# Side-chain preferences of a minibinder against a bacterial transposase

The target was a bacterial transposase, represented by a sequence that may be only one domain of the protein. Its binding site consisted of helical surfaces and a connecting loop.

Target sequence: MLEYVKLILSKVSFDSGLFEKELRKSMRMLVQKELETLREWCYAHFAGSYGSILDKVFGNAVAA

Starting minibinder, 86 residues: SSPAERAKEAFKAFNKLLDRLAAKTSKLIKKVAGKGPIGKKLREKAVDALSDVIDKGLKSEGKELDKVEKEFDKSMGKIEKELAAA

Here is the predicted structure of the unmutated complex.
């Protein structure tokens, strides 16, 4: 599932609204270990473009 | 074929589907840009159509992706007709 999520987010990254929508959907599909990996991957790849979206969706508390 | 080979082919097929649908969605978003309220409405419809198809493509597990793409194309066609009518 995580590999599918990474693929989807990469393909929809052309539109911020769509990216956020798909990211929120992905958080319902993944177990905690996968969510931690996804968070790291998203910041590594999208913090420049969508850093505020990542902060909002993951929240600083999600890592706790 | 083995389960592992089928999973690999399913992922590859989904990747190709997403490439095509993302390109179609991006093109439509550009076409409706700057059209005021109707353009914003049609953009939202295009985004929703892609989001729905992604869900269906995931659920299909690499099967029936042609049906999923046809459904998406039908939705995009309706959006194109609304744009032409405006």
């Amino acid at each position: 599932m995580l590999e599918y999520v990474k693929l989807i987010l990469s393909k929809v990254s052309f539109d911020s609204g769509l990216f956020e929508k798909e990211l929120r959907k992905s958080m319902r599909m993944l177990v905690q270990k996968e969510l931690e990996t996804l968070r790291e991957w998203c910041y590594a790849h999208f913090a420049g473009s969508y850093g505020s979206i990542l902060d909002k969706v993951f929240g600083n508390a999600v890592a706790a | 074929s083995s389960p592992a080979e089928r999973a690999k082919e399913a992922f590859k097929a989904f990747n190709k589907l997403l490439d095509r649908l993302a390109a179609k969605t991006s093109k439509l978003i550009k076409k409706v840009a700057g059209k005021g309220p109707i353009g914003k409405k049609l953009r939202e419809k295009a985004v929703d159509a892609l989001s729905d198809v992604i869900d269906k493509g995931l659920k299909s597990e690499g099967k029936e992706l042609d049906k999923v793409e046809k459904e998406f194309d039908k939705s995009m066609g309706k959006i194109e007709k609304e744009l032409a009518a405006a």

On the target, Y4, L7, I8 and L18 offered a largely hydrophobic surface, accompanied by the charged K11, K21, E22 and K25, while the loop contributed F14 and D15. The binder met this site with its first and second helices.

Nothing was measured in a laboratory: the structures were predicted, and each effect was judged from the computed interface. Every variant carried one binder mutation and was compared with the template, the best design up to that point.

## 1. L50->M

In the starting design, L50 of binder helix 2 lay against target L18. Methionine at this position ranked better, and the variant became the template. M50 kept the contact with L18 and also reached target F14, while binder D19 stopped packing against target K11. The longer, more flexible chain probably helped by spanning the hydrophobic surface between the target's helix and loop.

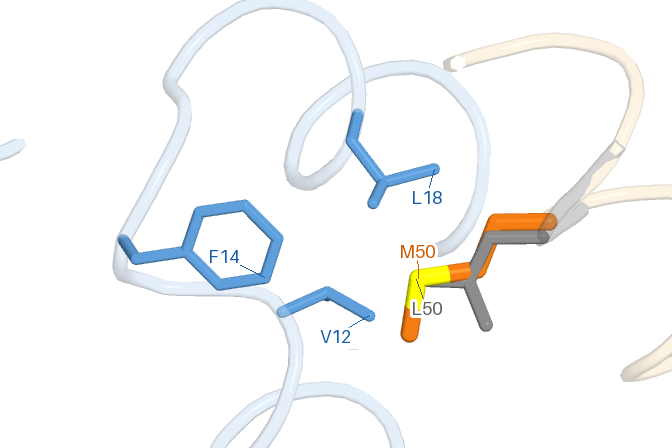
L50->M beside target V12, F14 and L18, with the old side chain in gray, the new one in orange and target residues in blue. Each close-up shows one of several predicted models, with close polar atoms joined by dashes; the description keeps to bonds found in a majority of the models.

## 2. F11->W

Binder F11, in helix 1, rested on target E3, Y4 and L7 and made a backbone hydrogen bond with Y4. Tryptophan was predicted to be tolerated but offered no gain, so F11 stayed. W11 covered the same residues without the hydrogen bond, and binder L58 traded target I8 for M1. Either aromatic ring appeared able to cover this patch.

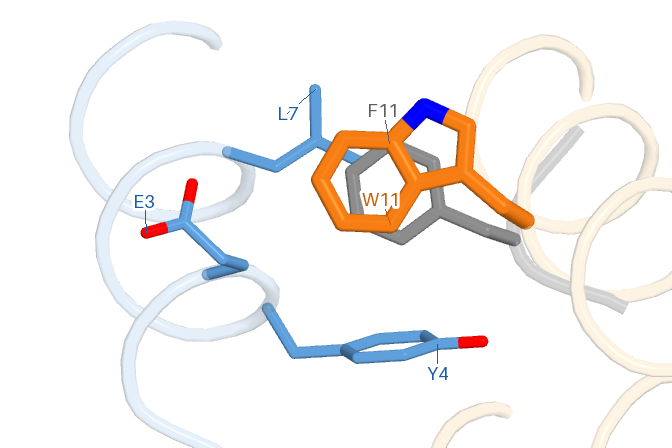
F11->W with target E3, Y4 and L7.

## 3. S26->P

S26 in helix 1 touched F14 of the target loop. Its mutation to proline left the ranking essentially unchanged and was not retained. P26 still met target F14, although binder A22 lost that contact and binder L58 lost target I8. Proline often distorts a helix, but any such cost was not apparent in the ranking.

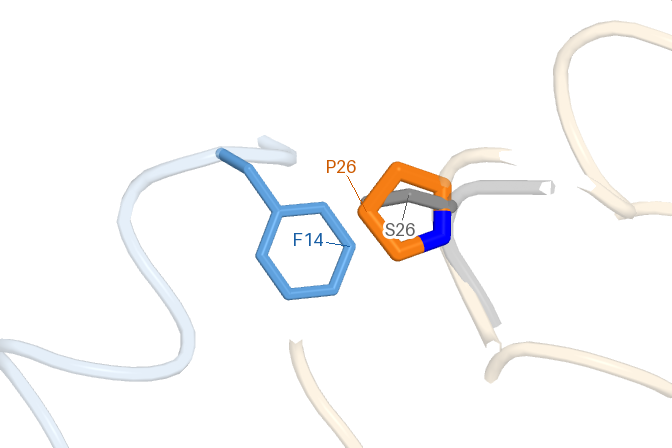
S26->P next to target F14.

## 4. R43->H

R43 in helix 2 formed a salt bridge with target D15. Histidine was computed to be favorable and joined M50 in the template. H43 engaged the same aspartate through a hydrogen bond. A compact polar side chain may have suited the loop better than a long, mobile arginine, which gives up more freedom when held in place.

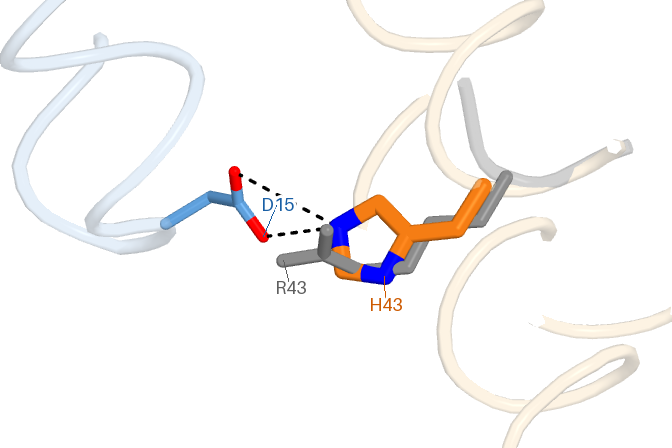
R43->H and target D15.

## 5. V32->L

V32 in helix 1 had no consistent contact with the target. The leucine variant ranked level with the template, which was kept. L32 likewise found no lasting partner, so the added carbon presumably had little bearing on the interface.

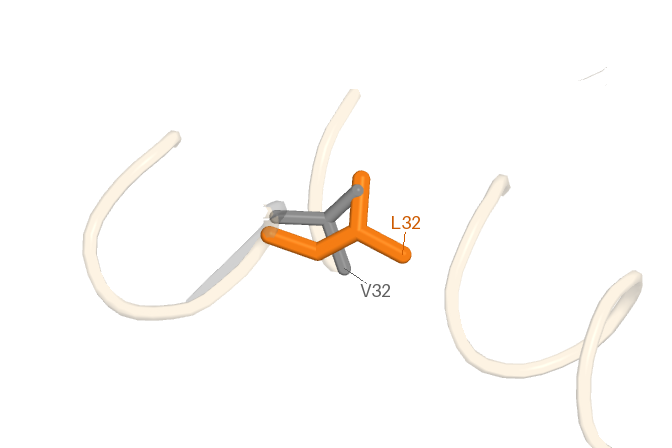
V32->L, with no target residue near enough to be drawn.

## 6. S51->Q

S51 in helix 2 sat against target K21 and hydrogen-bonded to E22 and K25, the latter also through a backbone bond. With glutamine the design ranked worse, and serine was retained. Q51 still touched K21, as binder V47 now did, but the hydrogen bonds were gone. Although glutamine is also polar, its length probably carried the amide beyond the place where the small hydroxyl had fitted.

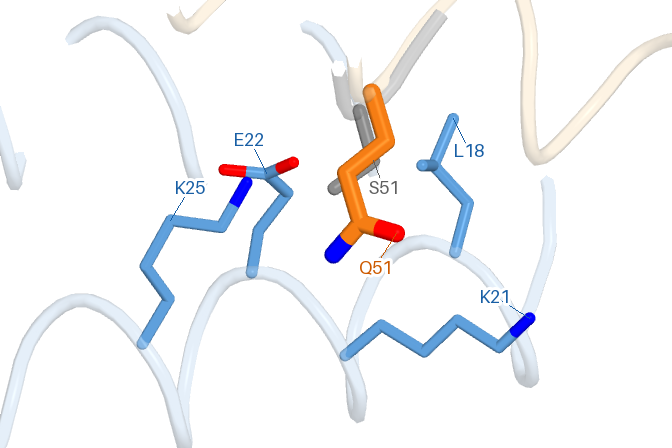
S51->Q among target L18, K21, E22 and K25.

## 7. I29->L

In the template, I29 of helix 1 leaned on target D15. Leucine was computed to be neutral and was not adopted. L29 kept D15 and added target F14, which suggested that rearranging an aliphatic chain of the same size could create a contact without adding much to the interface.

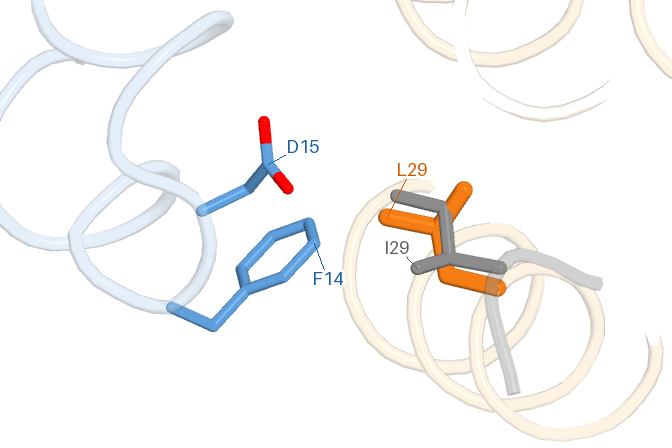
I29->L beside target F14 and D15.

## 8. D48->Y

D48 in helix 2 was paired with target K21 in a salt bridge. The tyrosine variant ranked neither higher nor lower, leaving the template as it was. Y48 lay against the lysine instead. Since lysine has a long hydrocarbon stem, packing by the ring may have compensated for the lost charge pair.

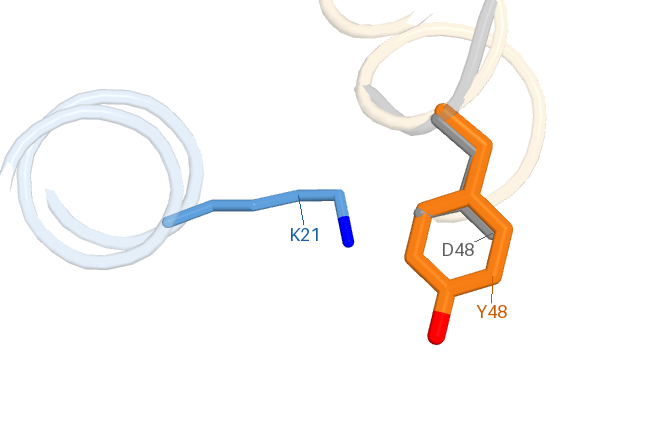
D48->Y with target K21.

## 9. I29->Y

Binder I29, still in contact with target D15, was next replaced by tyrosine. This mutation was predicted to be damaging and was discarded. Y29 touched target F14 and D15 and hydrogen-bonded to D15, but binder S26 lost its contact with that phenylalanine. Leucine had reached the same residues without penalty, so the bulkier ring probably disturbed the seating of the loop.

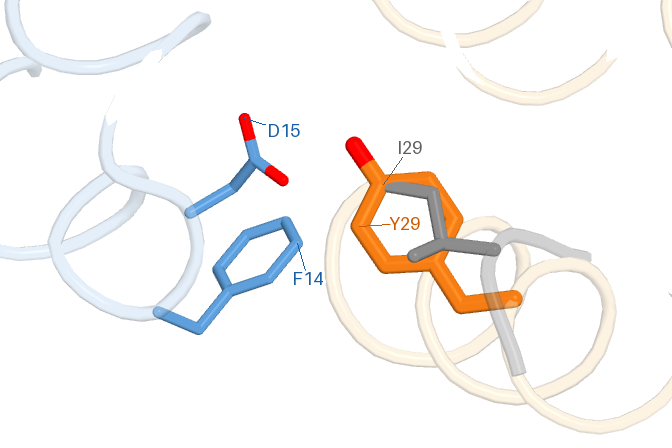
I29->Y alongside target F14 and D15.

## 10. A22->S

A22 in helix 1 lay against target F14. Serine ranked about the same, and alanine remained in the template. S22 preserved that contact and added a hydrogen bond to the backbone of target K11. The new bond may only have repaid the cost of removing water from the hydroxyl.

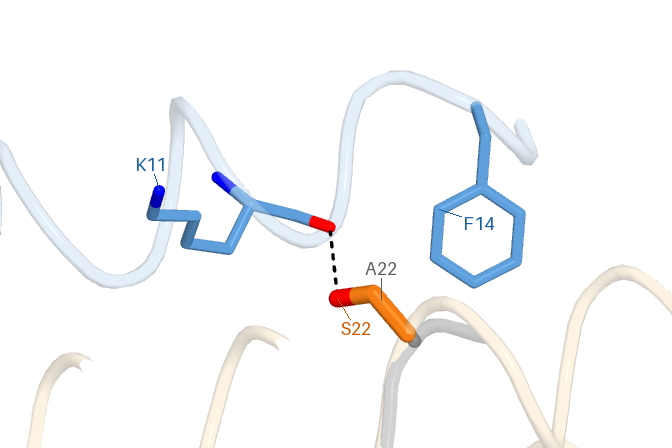
A22->S near target K11 and F14.

## 11. A10->W

A10 in helix 1 made only glancing contact with target Y4. Tryptophan was computed to be unfavorable and was not carried forward. Despite its size, W10 still only grazed Y4, and the neighboring binder F11 lost its backbone hydrogen bond to that residue. The same bond had been lost harmlessly in F11->W, so the contacts did not fully explain the decline.

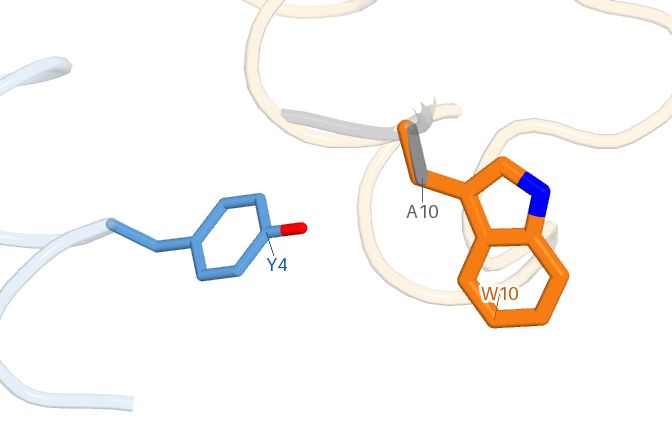
A10->W and target Y4.

## 12. N15->S

N15 in helix 1 touched target L7 and hydrogen-bonded to target K11. Shortening it to serine was predicted to be tolerated, with no advantage, and the template was unchanged. S15 kept L7 but lost the hydrogen bond, while binder D19 resumed packing against K11. That closer approach may have offset the loss.

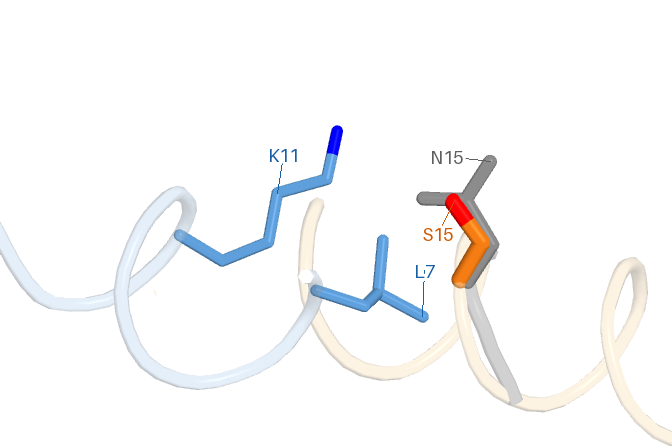
N15->S with target L7 and K11.

## 13. G62->P

G62, in helix 3, made no persistent contact with the target. The proline variant ranked higher and became the template, which now held M50, H43 and P62. P62 also stayed off the interface, and the only contact change was that binder L58 no longer touched target M29. The contacts gave no clear explanation, although replacing flexible glycine with proline may have steadied the binder's backbone.

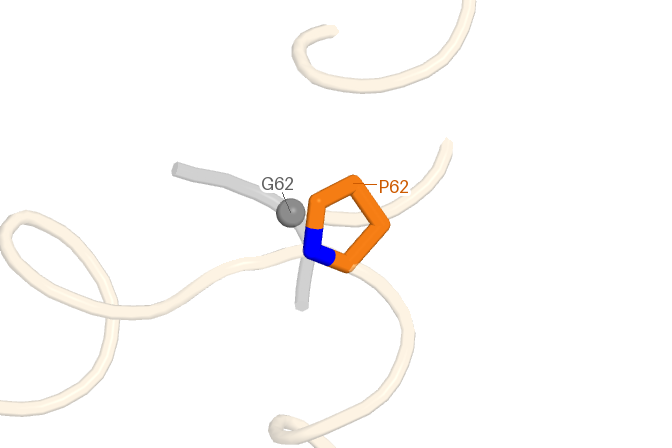
G62->P, with no target residue close enough to appear.

## 14. L18->W

The binder's L18, in helix 1, nestled among target L7, I8 and K11. With tryptophan the design ranked far worse, and leucine was kept. W18 retained L7 and K11 but lost I8. In addition, binder A22 came against target K11, and binder F11 lost its backbone hydrogen bond to target Y4. The indole was probably too large for the space leucine had filled and shifted the helix on the target.

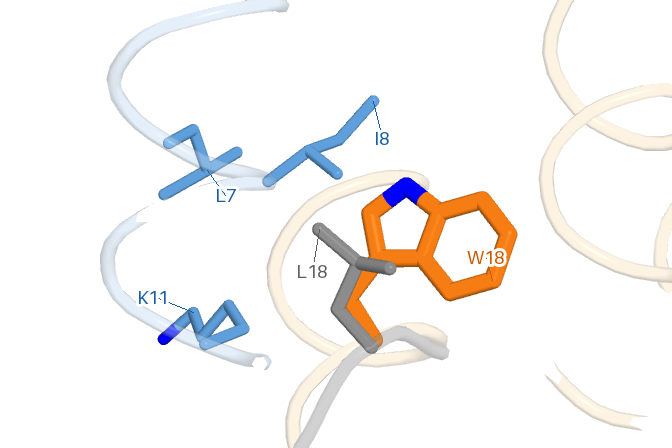
Binder L18->W among target L7, I8 and K11.

## 15. V47->E

V47 in helix 2 rested on target L18. Glutamate made no appreciable difference to the ranking and was not taken forward. E47 touched target D15, G17 and L18, but brought its negative charge close to that of D15. Broader contact and electrostatic repulsion may have roughly cancelled.

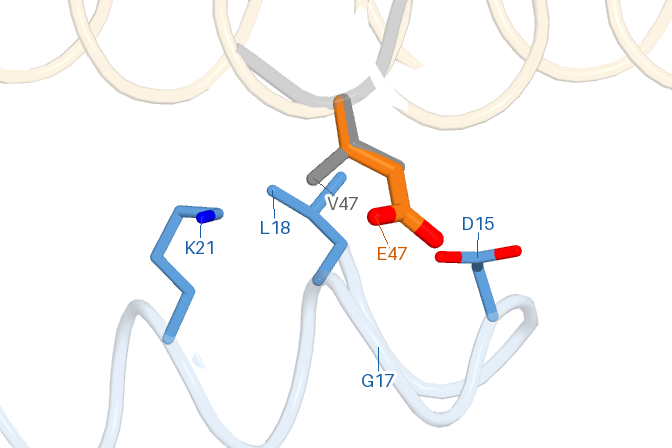
V47->E with target D15, G17, L18 and K21.

## 16. F14->M

The binder's F14, in helix 1, contacted target Y4 and I8. Methionine was computed to be neutral, so the template kept phenylalanine. M14 touched Y4 but no longer I8. Hydrophobic contact with Y4 appeared sufficient here, perhaps because other binder residues still covered I8.

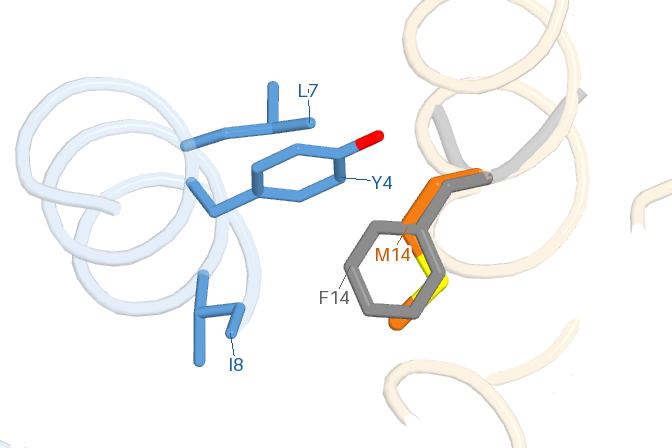
Binder F14->M beside target Y4, L7 and I8.

## The best design and the preferences of the site

The best design combined L50->M, R43->H and G62->P. It ranked far better than the starting design, and its interface was predicted with confidence.

Final sequence: SSPAERAKEAFKAFNKLLDRLAAKTSKLIKKVAGKGPIGKKLHEKAVDAMSDVIDKGLKSEPKELDKVEKEFDKSMGKIEKELAAA

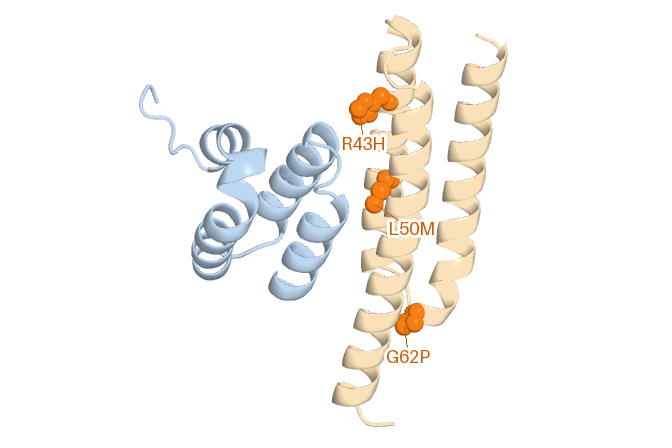
The final complex, with the target in pale blue, the binder in pale orange and the side chains that differ from the start as orange spheres.

The predictions favored a hydrophobic center built from side chains of well-matched size. Binder F11, F14, L18, I54 and L58 covered the patch formed by target Y4, L7 and I8. Binder position 18 called for leucine rather than a bulky ring, whereas position 11 accepted tryptophan and position 14 methionine. At the target loop, the small binder residues A22, T25 and S26 cradled target F14, and a flexible methionine at position 50 linked that ring to target L18. Facing target D15, histidine was preferred to arginine at position 43, and an aliphatic residue to tyrosine at position 29.

Among the polar contacts, the predictions favored a small hydrogen-bonding residue at binder position 51, where serine engaged target E22 and K25. The bonds from binder N15 and D48 to target lysines were replaceable, while the salt bridges of binder D19 and D55 went untested. Away from the interface, proline was preferred to glycine at position 62. The changes to avoid, according to the predictions, were large aromatic side chains at binder positions 10, 29 and especially 18, and the longer glutamine in place of S51.